Editing a minibinder against a DUF397 domain-containing protein

The site on this target, a DUF397 domain-containing protein from Frankiaceae, mixes greasy, acidic and basic side chains across helix, strand and loop. The chemical problem is to cover nonpolar surface without cutting charged groups off from water and leaving them unpaired. The structures and binding outcomes described here are all computed predictions, not measurements.

Target sequence: MQQVPEYEEAPVYTDRQRRKPVLDGLSAVDLNWQHPAESNGAGGMCVEMAAVPGGIAIRDSSNPDVMLGCSAAEIDIFLRAVAGGEFNRFRLLADRA

Starting minibinder, 63 residues: SIFSRLFPGNPDAARLMERIAEHARRVWKAQGGSDDPEEFAPFLERFMRGVLRLAMQMAGVPQ

Here is the predicted structure of the unmutated complex.
Amino acid sequence: MQQVPEYEEAPVYTDRQRRKPVLDGLSAVDLNWQHPAESNGAGGMCVEMAAVPGGIAIRDSSNPDVMLGCSAAEIDIFLRAVAGGEFNRFRLLADRA
Amino acid sequence: SIFSRLFPGNPDAARLMERIAEHARRVWKAQGGSDDPEEFAPFLERFMRGVLRLAMQMAGVPQ
Repeated sequence: MQQVPEYEEAPVYTDRQRRKPVLDGLSAVDLNWQHPAESNGAGGMCVEMAAVPGGIAIRDSSNPDVMLGCSAAEIDIFLRAVAGGEFNRFRLLADRA
Repeated sequence: SIFSRLFPGNPDAARLMERIAEHARRVWKAQGGSDDPEEFAPFLERFMRGVLRLAMQMAGVPQ
């Protein structure tokens, strides 16, 4: 007996959900930065994310001034691809010509 | 891009992967990373894995 994954249906995204967040004017110290639990004592590079109006911000803890804003729709696309196993094929993606 | 080949029917996913890979390269270069693609590849894989795990954590999706 197999359960249906939560992300099986394709959602209809609103214009607001598709819009990239505006990071200008946000105070980084006021954001709630989260990191993967397994990085707690590692030191060095650690990916962090914080909720922002309109989506999330992504940074690396060693370089906090370099942030990427992702819309709510983009993050949902990630979760659906992960649930479908699509990211298991990414080992070849770092190749650049 | 290689991402377009991996997601031929999903251009939104391919575009997002390109944006994230560009961001990972900016981080890599900011910490003194080399231009050698073989050195960048494992960093990109670990970066992408971290992004995926954390997005799942923040959305409450079990791993």

Each step edits the parent sequence, meaning the best design so far, and is judged against it.

Step 1. G60R replaces a glycine in the binder's tail that has no lasting contact with the target. When introduced into this binder, G60R is predicted to impair binding, and it is dropped. Arg60 finds no steady partner either, and the binder shifts on the target. The tail may need glycine's flexibility, but the contacts do not settle this.

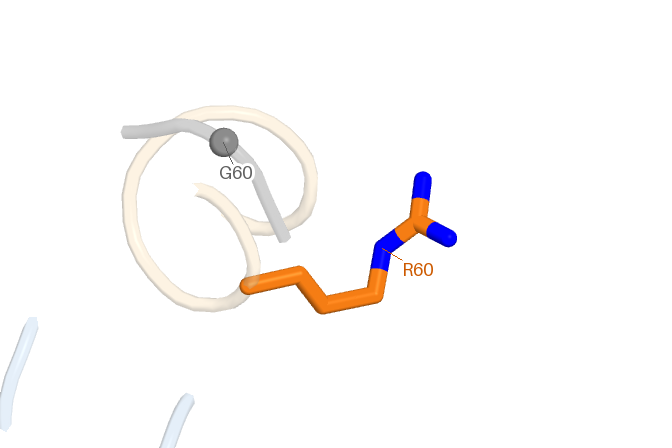
G60R, with the old binder overlaid on the new pose, the old side chain gray and the new one orange; target residues, blue in close-ups, are too distant to be drawn here. Each close-up shows one of several predicted models, with close polar atoms joined by dashes; some don't hold up in repeat predictions, and the text doesn't count them.

Step 2. Q57R changes a glutamine in binder helix 3 that hydrogen-bonds to the backbone of target Ala37. Under Q57R, predicted affinity moves downward, so the parent sequence stands. Arg57 holds no steady contact, and binder Val51 parts from target Val47. The longer arginine probably cannot place its donor groups where the amide sits.

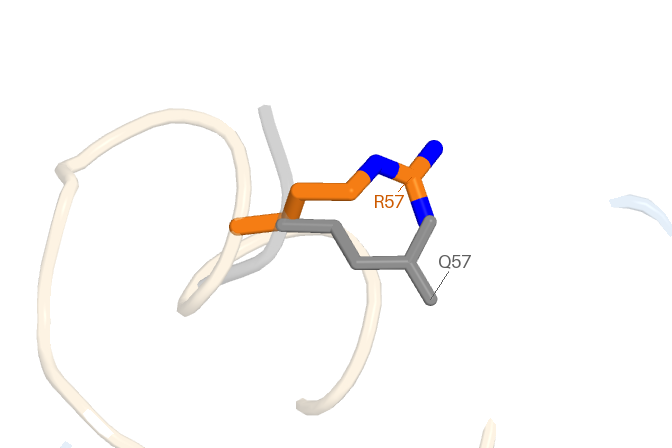
Q57R, with the old binder overlaid on the new pose and no target residue near enough to draw.

Step 3. D12E+A59L alters binder Asp12 in helix 2, which grazes target Ile77, and binder Ala59 in helix 3, which grazes target Leu79. For this variant, we'd expect weaker binding than the parent sequence's, and neither edit is kept. Glu12 forms a salt bridge with target Lys20 but lies near target Glu74, while Leu59 meets target Gly55, Ile56 and Ile75. The binder moves, gaining some contacts but losing those of its Met17 with target Phe90 and its Val51 with target Val47. The bulkier leucine may lever it out of place, though neither edit is tested alone.

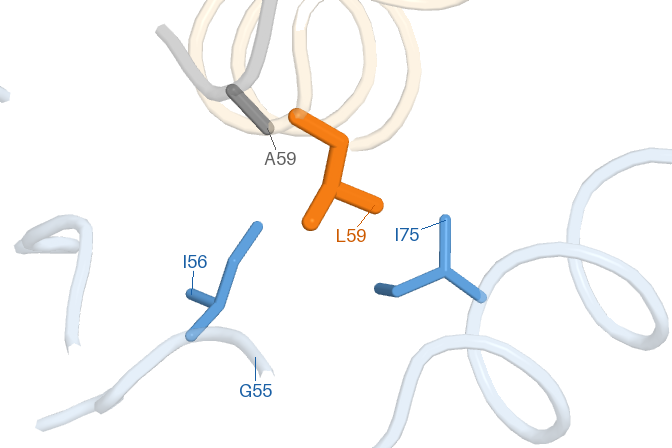
A59L with target Gly55, Ile56 and Ile75, the old binder overlaid on the new pose.

Step 4. R46K+A59L pairs the same alanine replacement, beside target Leu79, with an edit at binder Arg46, a helix 3 residue without a steady partner. Computed for R46K+A59L: weaker binding, so the pair is set aside. Leu59 reaches the same three target residues, and the pose shifts again. Binder Phe3, Leu6 and Phe7 gain contacts, but binder Met17 leaves target Phe87 and Phe90, and binder Val51 leaves target Val47. Two similar results suggest, without proving, that leucine is too large at position 59.

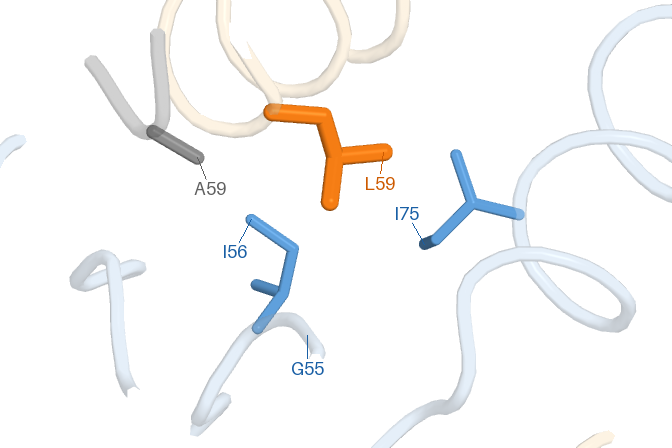
A59L in the R46K+A59L variant, with target Gly55, Ile56 and Ile75 and the old binder overlaid on the new pose.

Step 5. M56W puts tryptophan in binder helix 3, where methionine rests against target Val82. In our computational screen, M56W is predicted to weaken binding and is not retained. Trp56 lies against target Leu79 instead, while binder Met17 loses target Phe87 and binder Val51 loses target Val47. The rigid indole seems to fit only at the expense of packing elsewhere.

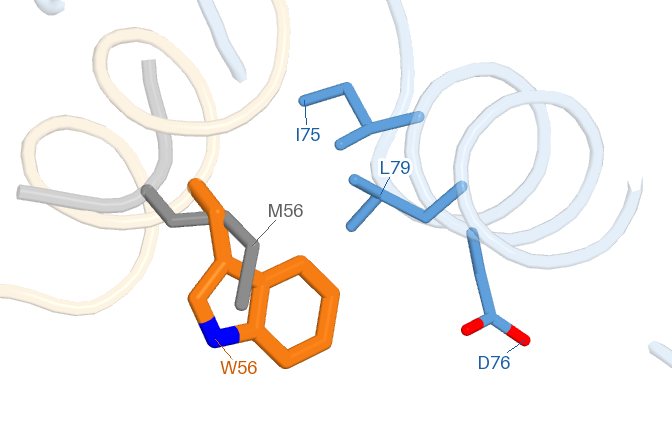
M56W with target Ile75, Asp76 and Leu79, the old binder overlaid on the new pose.

Step 6. L16Y+R19Y edits binder helix 2. Leu16 touches target Glu74 and Phe78, while Arg19 pairs with target Glu74, hydrogen-bonds to the backbone of target Gly69 and lies against the like-charged target Lys20. L16Y+R19Y renders the binder less potent at binding, as modelled, and is discarded. Tyr16 hydrogen-bonds to target Lys20 and Gly69 and touches target Leu68 and Cys70; Tyr19 reaches target Arg59 and Asp60. These contacts apparently fail to repay the lost salt bridge and nonpolar packing.

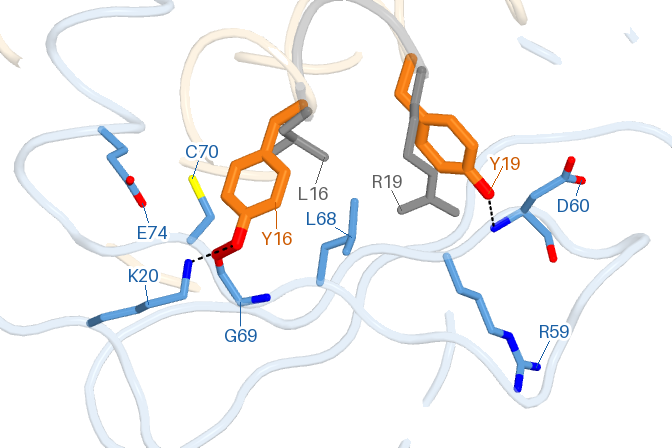
L16Y+R19Y with target Lys20, Arg59, Asp60, Leu68, Gly69, Cys70 and Glu74, the old binder overlaid on the new pose.

Step 7. L16H+V51M changes two binder residues that share target Phe78: Leu16, which also touches target Glu74, and Val51 in helix 3, which also touches target Val47. When introduced into this binder, the pair is predicted to impair binding severely, and the parent sequence stays. The variant cannot be placed reliably, so there are no new contacts to read. A polar imidazole or a longer methionine could each disturb the fit around the target's aromatic ring.

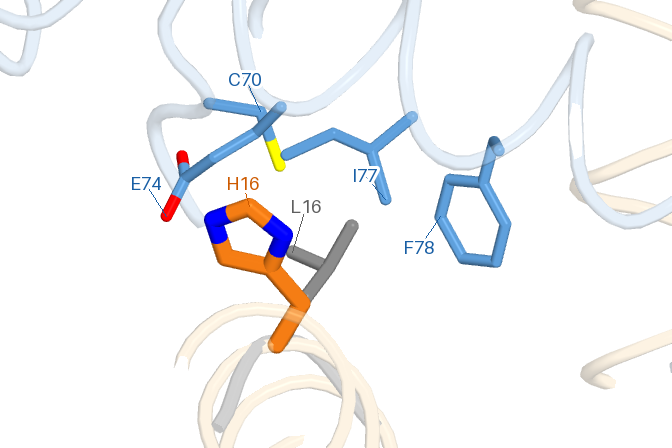
L16H, with the variant overlaid on the earlier design's pose, beside target Cys70, Glu74, Ile77 and Phe78.

Step 8. D12E+R49D lengthens binder Asp12, in marginal contact with target Ile77, and reverses the charge of binder Arg49, which has no steady partner from its place in helix 3. Under D12E+R49D, predicted affinity moves upward, and this becomes the parent sequence. In a shifted pose, Glu12 forms a salt bridge with target Arg18 and leans on target Ile77. Asp49 touches target Ala94, despite the nearby target Asp95. Binder Val27, Phe47 and Ala55 gain target Val66, Met45 and Val82, respectively. Glutamate's reach may help, but it finds a different partner in step 3, and the credit belongs to the pair.

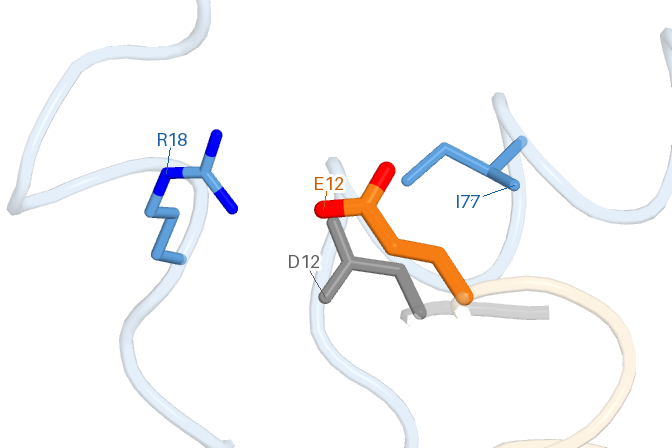
D12E with target Arg18 and Ile77.

Step 9. M56R returns to binder Met56, now touching target Val82 and Arg91. For the M56R variant, we'd expect stronger binding than the parent sequence's, and the edit is carried forward. Arg56 keeps both contacts, although it nears a like charge and binder Asn10 loses its hydrogen bond to target Glu86. A flexible chain may suit this spot better than tryptophan, but the contacts do not explain the gain over methionine.

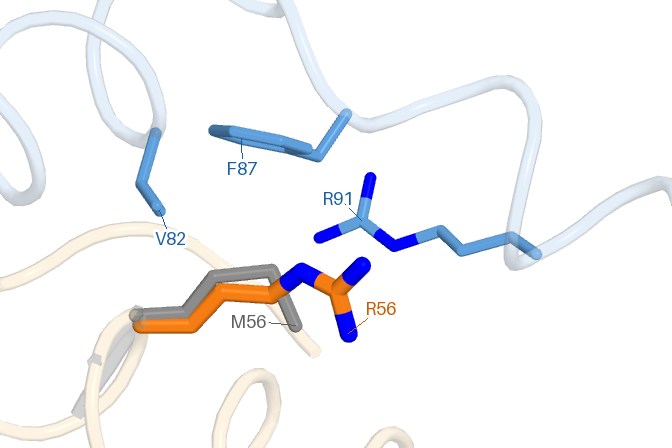
M56R with target Val82, Phe87 and Arg91.

Step 10. V51T+V61R replaces binder Val51, which touches target Val47 and Phe78, and binder Val61, a tail residue against target Ala83. Computed for V51T+V61R: much weaker binding, so both valines stay. Thr51 keeps only target Phe78, Arg61 has no stable contact, and binder Arg56 and Gln63 release target Arg91. A hydroxyl in a greasy patch, a dislodged tail, or both could be responsible.

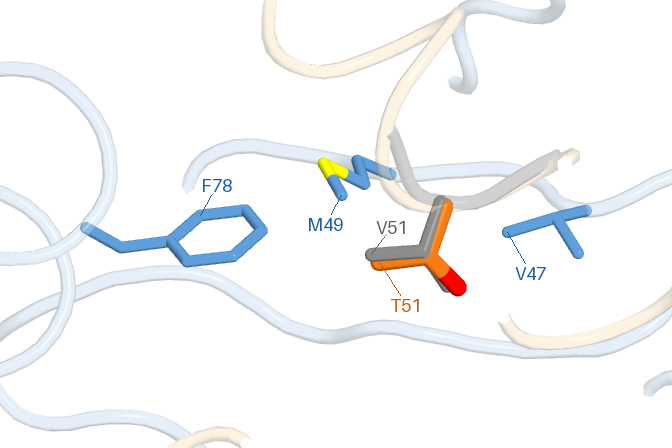
V51T with target Val47, Met49 and Phe78.

Step 11. A13L enlarges an alanine in binder helix 2 that only brushes target Ile77, Ala81 and Phe87. In our computational screen, A13L is predicted to strengthen binding, and it joins the parent sequence. Leu13 nestles against target Phe78, Ala81 and Phe87, probably filling nonpolar space that a methyl group leaves open. Hydrogen bonds appear from binder Leu6 to target Arg89 and binder Arg56 to target Phe87, while binder Leu52 loses target Phe90 and binder Val61 loses target Ala83.

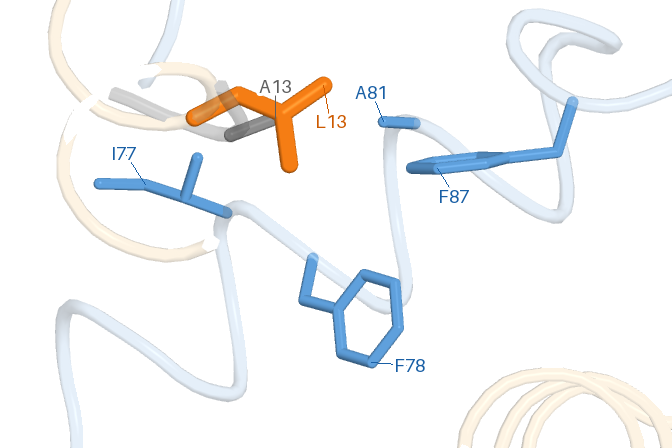
A13L with target Ile77, Phe78, Ala81 and Phe87.

Step 12. V27I adds a carbon to binder Val27 in helix 2, which contacts target Asp60, Asn63 and Val66. V27I renders the binder about equally potent in predicted binding, so valine stays. Ile27 keeps the first two contacts but not the third, and binder Arg53 loses its salt bridge to target Glu38. Extra hydrocarbon seems to earn little on this partly polar patch.

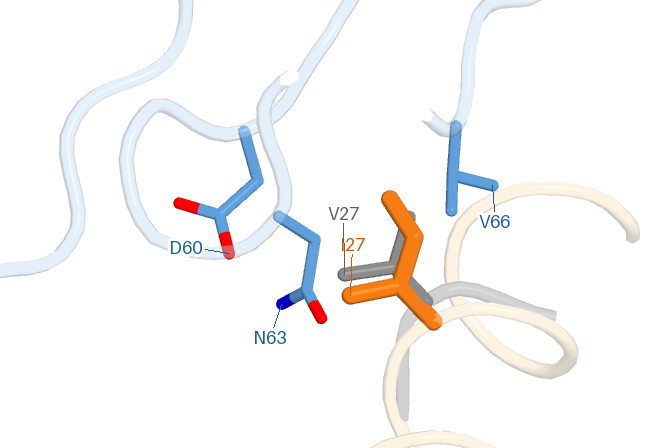
V27I with target Asp60, Asn63 and Val66.

Step 13. Q63Y changes the binder's C-terminal residue, whose backbone hydrogen-bonds to target Arg91. When introduced into this binder, Q63Y is predicted to impair binding greatly, and it is dropped. Tyr63 loses that bond and only skims target Glu38. The ring may favor another tail conformation, which would explain how a side-chain edit breaks a backbone contact.

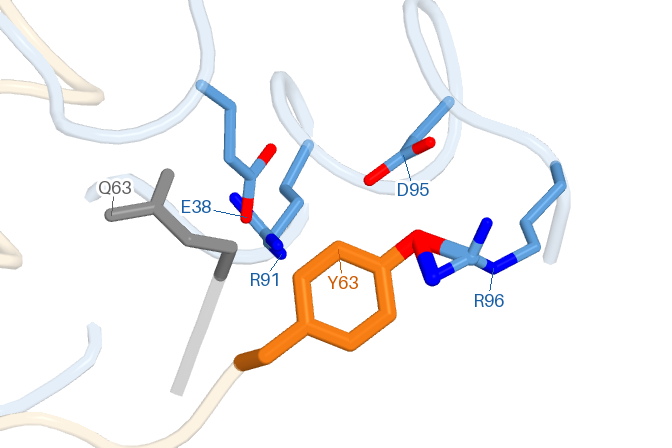
Q63Y with target Glu38, Arg91, Asp95 and Arg96.

Step 14. R53E+P62E introduces two acids. Binder Arg53 in helix 3 touches target Pro36 and pairs with target Glu38, and the backbone of binder Pro62 hydrogen-bonds to target Arg91. Under R53E+P62E, computed affinity moves downward, leaving the parent sequence in place. Glu53 still touches target Pro36 but faces target Glu38 with a like charge, and Glu62 has no lasting contact. Repulsion and a loosened tail are both plausible causes.

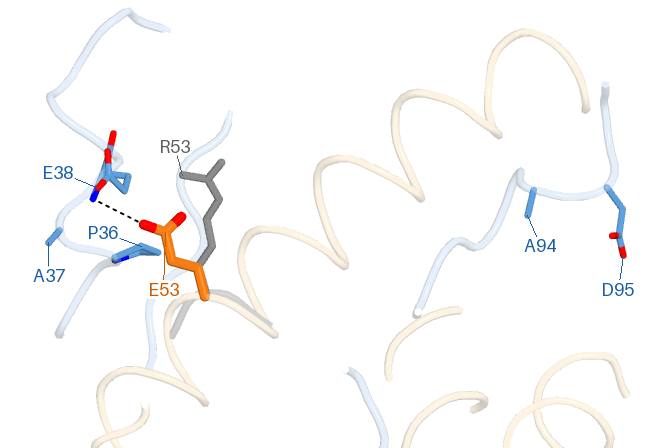
R53E with target Pro36, Ala37, Glu38, Ala94 and Asp95.

Step 15. M17Q places an amide in binder helix 2, where methionine meets target Phe78 and Phe87. For the M17Q variant, we'd expect binding roughly on par with the parent sequence's, and it is not adopted. Gln17 retains target Phe87, but both it and binder Leu52 lose target Phe78. Other binder residues around that ring may cushion the loss.

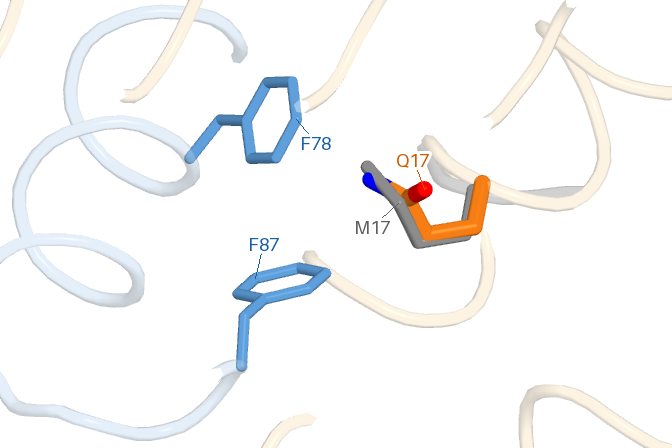
M17Q with target Phe78 and Phe87.

Step 16. L54V shortens binder Leu54 in helix 3, which spans target Gln34, His35, Pro36, Val47, Glu48 and Met49. Computed for L54V: essentially unaltered binding, so leucine remains. Val54 keeps target Pro36, Val47 and Met49, suggesting that these nonpolar partners supply most of the position's value.

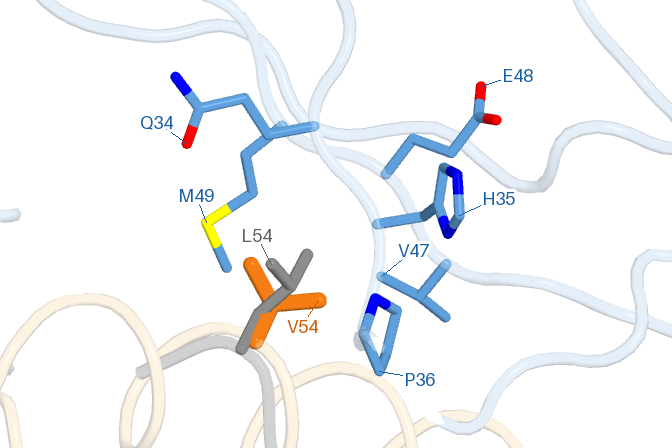
L54V with target Gln34, His35, Pro36, Val47, Glu48 and Met49.

Step 17. L16I+A55Q edits binder Leu16, against target Glu74 and Phe78, and binder Ala55 in helix 3, against the same ring. In our computational screen, the pair is predicted to weaken binding sharply and is set aside. Ile16 trades target Phe78 for Ile77, and Gln55 presses on target Met49, Phe78 and Leu79. Binder Met58 loses target Leu79, and binder Pro62 loses target Arg91. Crowding an amide among hydrophobic groups is likely costly, though isoleucine's different branching may contribute.

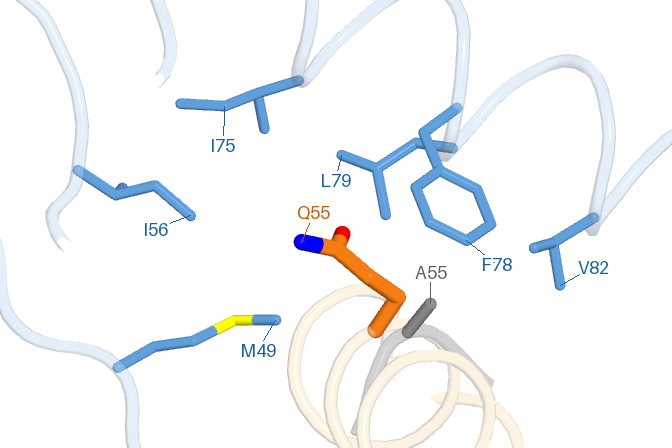
A55Q with target Met49, Ile56, Ile75, Phe78, Leu79 and Val82.

Step 18. R46K, this time alone, changes binder Arg46, which now lies along target Met45. R46K renders the binder neither clearly more nor less potent in modelled binding, and arginine is kept. Lys46 makes the same contact, so either long basic side chain seems to serve. This adds to the suspicion of A59L in step 4, although the parent sequence differs.

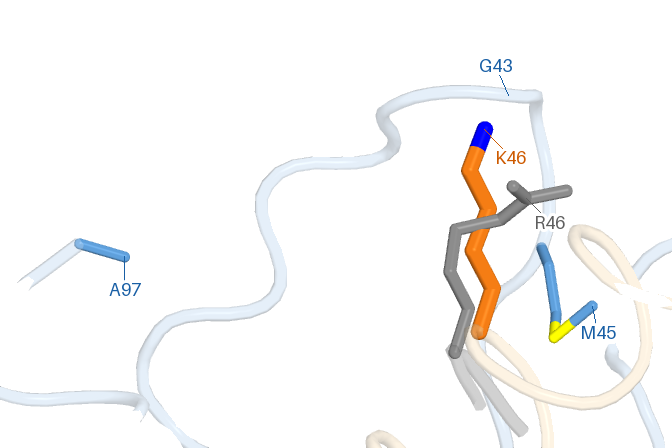
R46K with target Gly43, Met45 and Ala97.

The best design carries D12E+A13L+R49D+M56R. It is predicted to bind far better than the starting design, and its interface is modelled with confidence.

Final sequence: SIFSRLFPGNPELARLMERIAEHARRVWKAQGGSDDPEEFAPFLERFMDGVLRLARQMAGVPQ

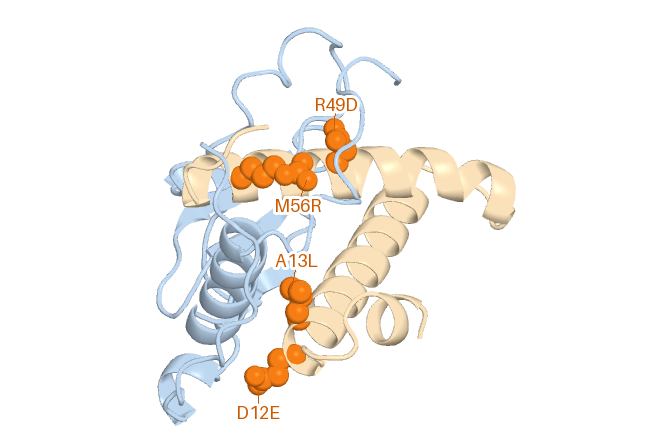
The whole final complex, with the target pale blue, the binder pale orange and the side chains that differ from the start as orange spheres.

The predictions favor a binder that covers target Phe78, Phe87 and Val47 with well-fitted nonpolar side chains: Leu13, Leu16 and Met17 from its helix 2, and Val51, Leu52 and Ala55 from its helix 3. Leucine at position 13 helps on its own, whereas the case for positions 16, 51 and 55 rests on paired edits. Around this core, the favored design pairs binder Glu12, Arg19 and Arg53 with target Arg18, Glu74 and Glu38, respectively. It also has arginine at binder position 56, glutamine at 57 to reach the target backbone, and a tail whose Pro62 and Gln63 hold target Arg91 through their backbones. M17Q, V27I, R46K and L54V are each tolerated without predicted gain.

The predictions disfavor variants that bring polar or reshaped side chains to binder positions 16, 51 and 55, tryptophan to 56, leucine to 59, or an acid opposite target Glu38. Every variant with an edit in the binder's tail, positions 60 to 63, is also predicted to bind more weakly, as is every one that separates binder position 51 from target Val47.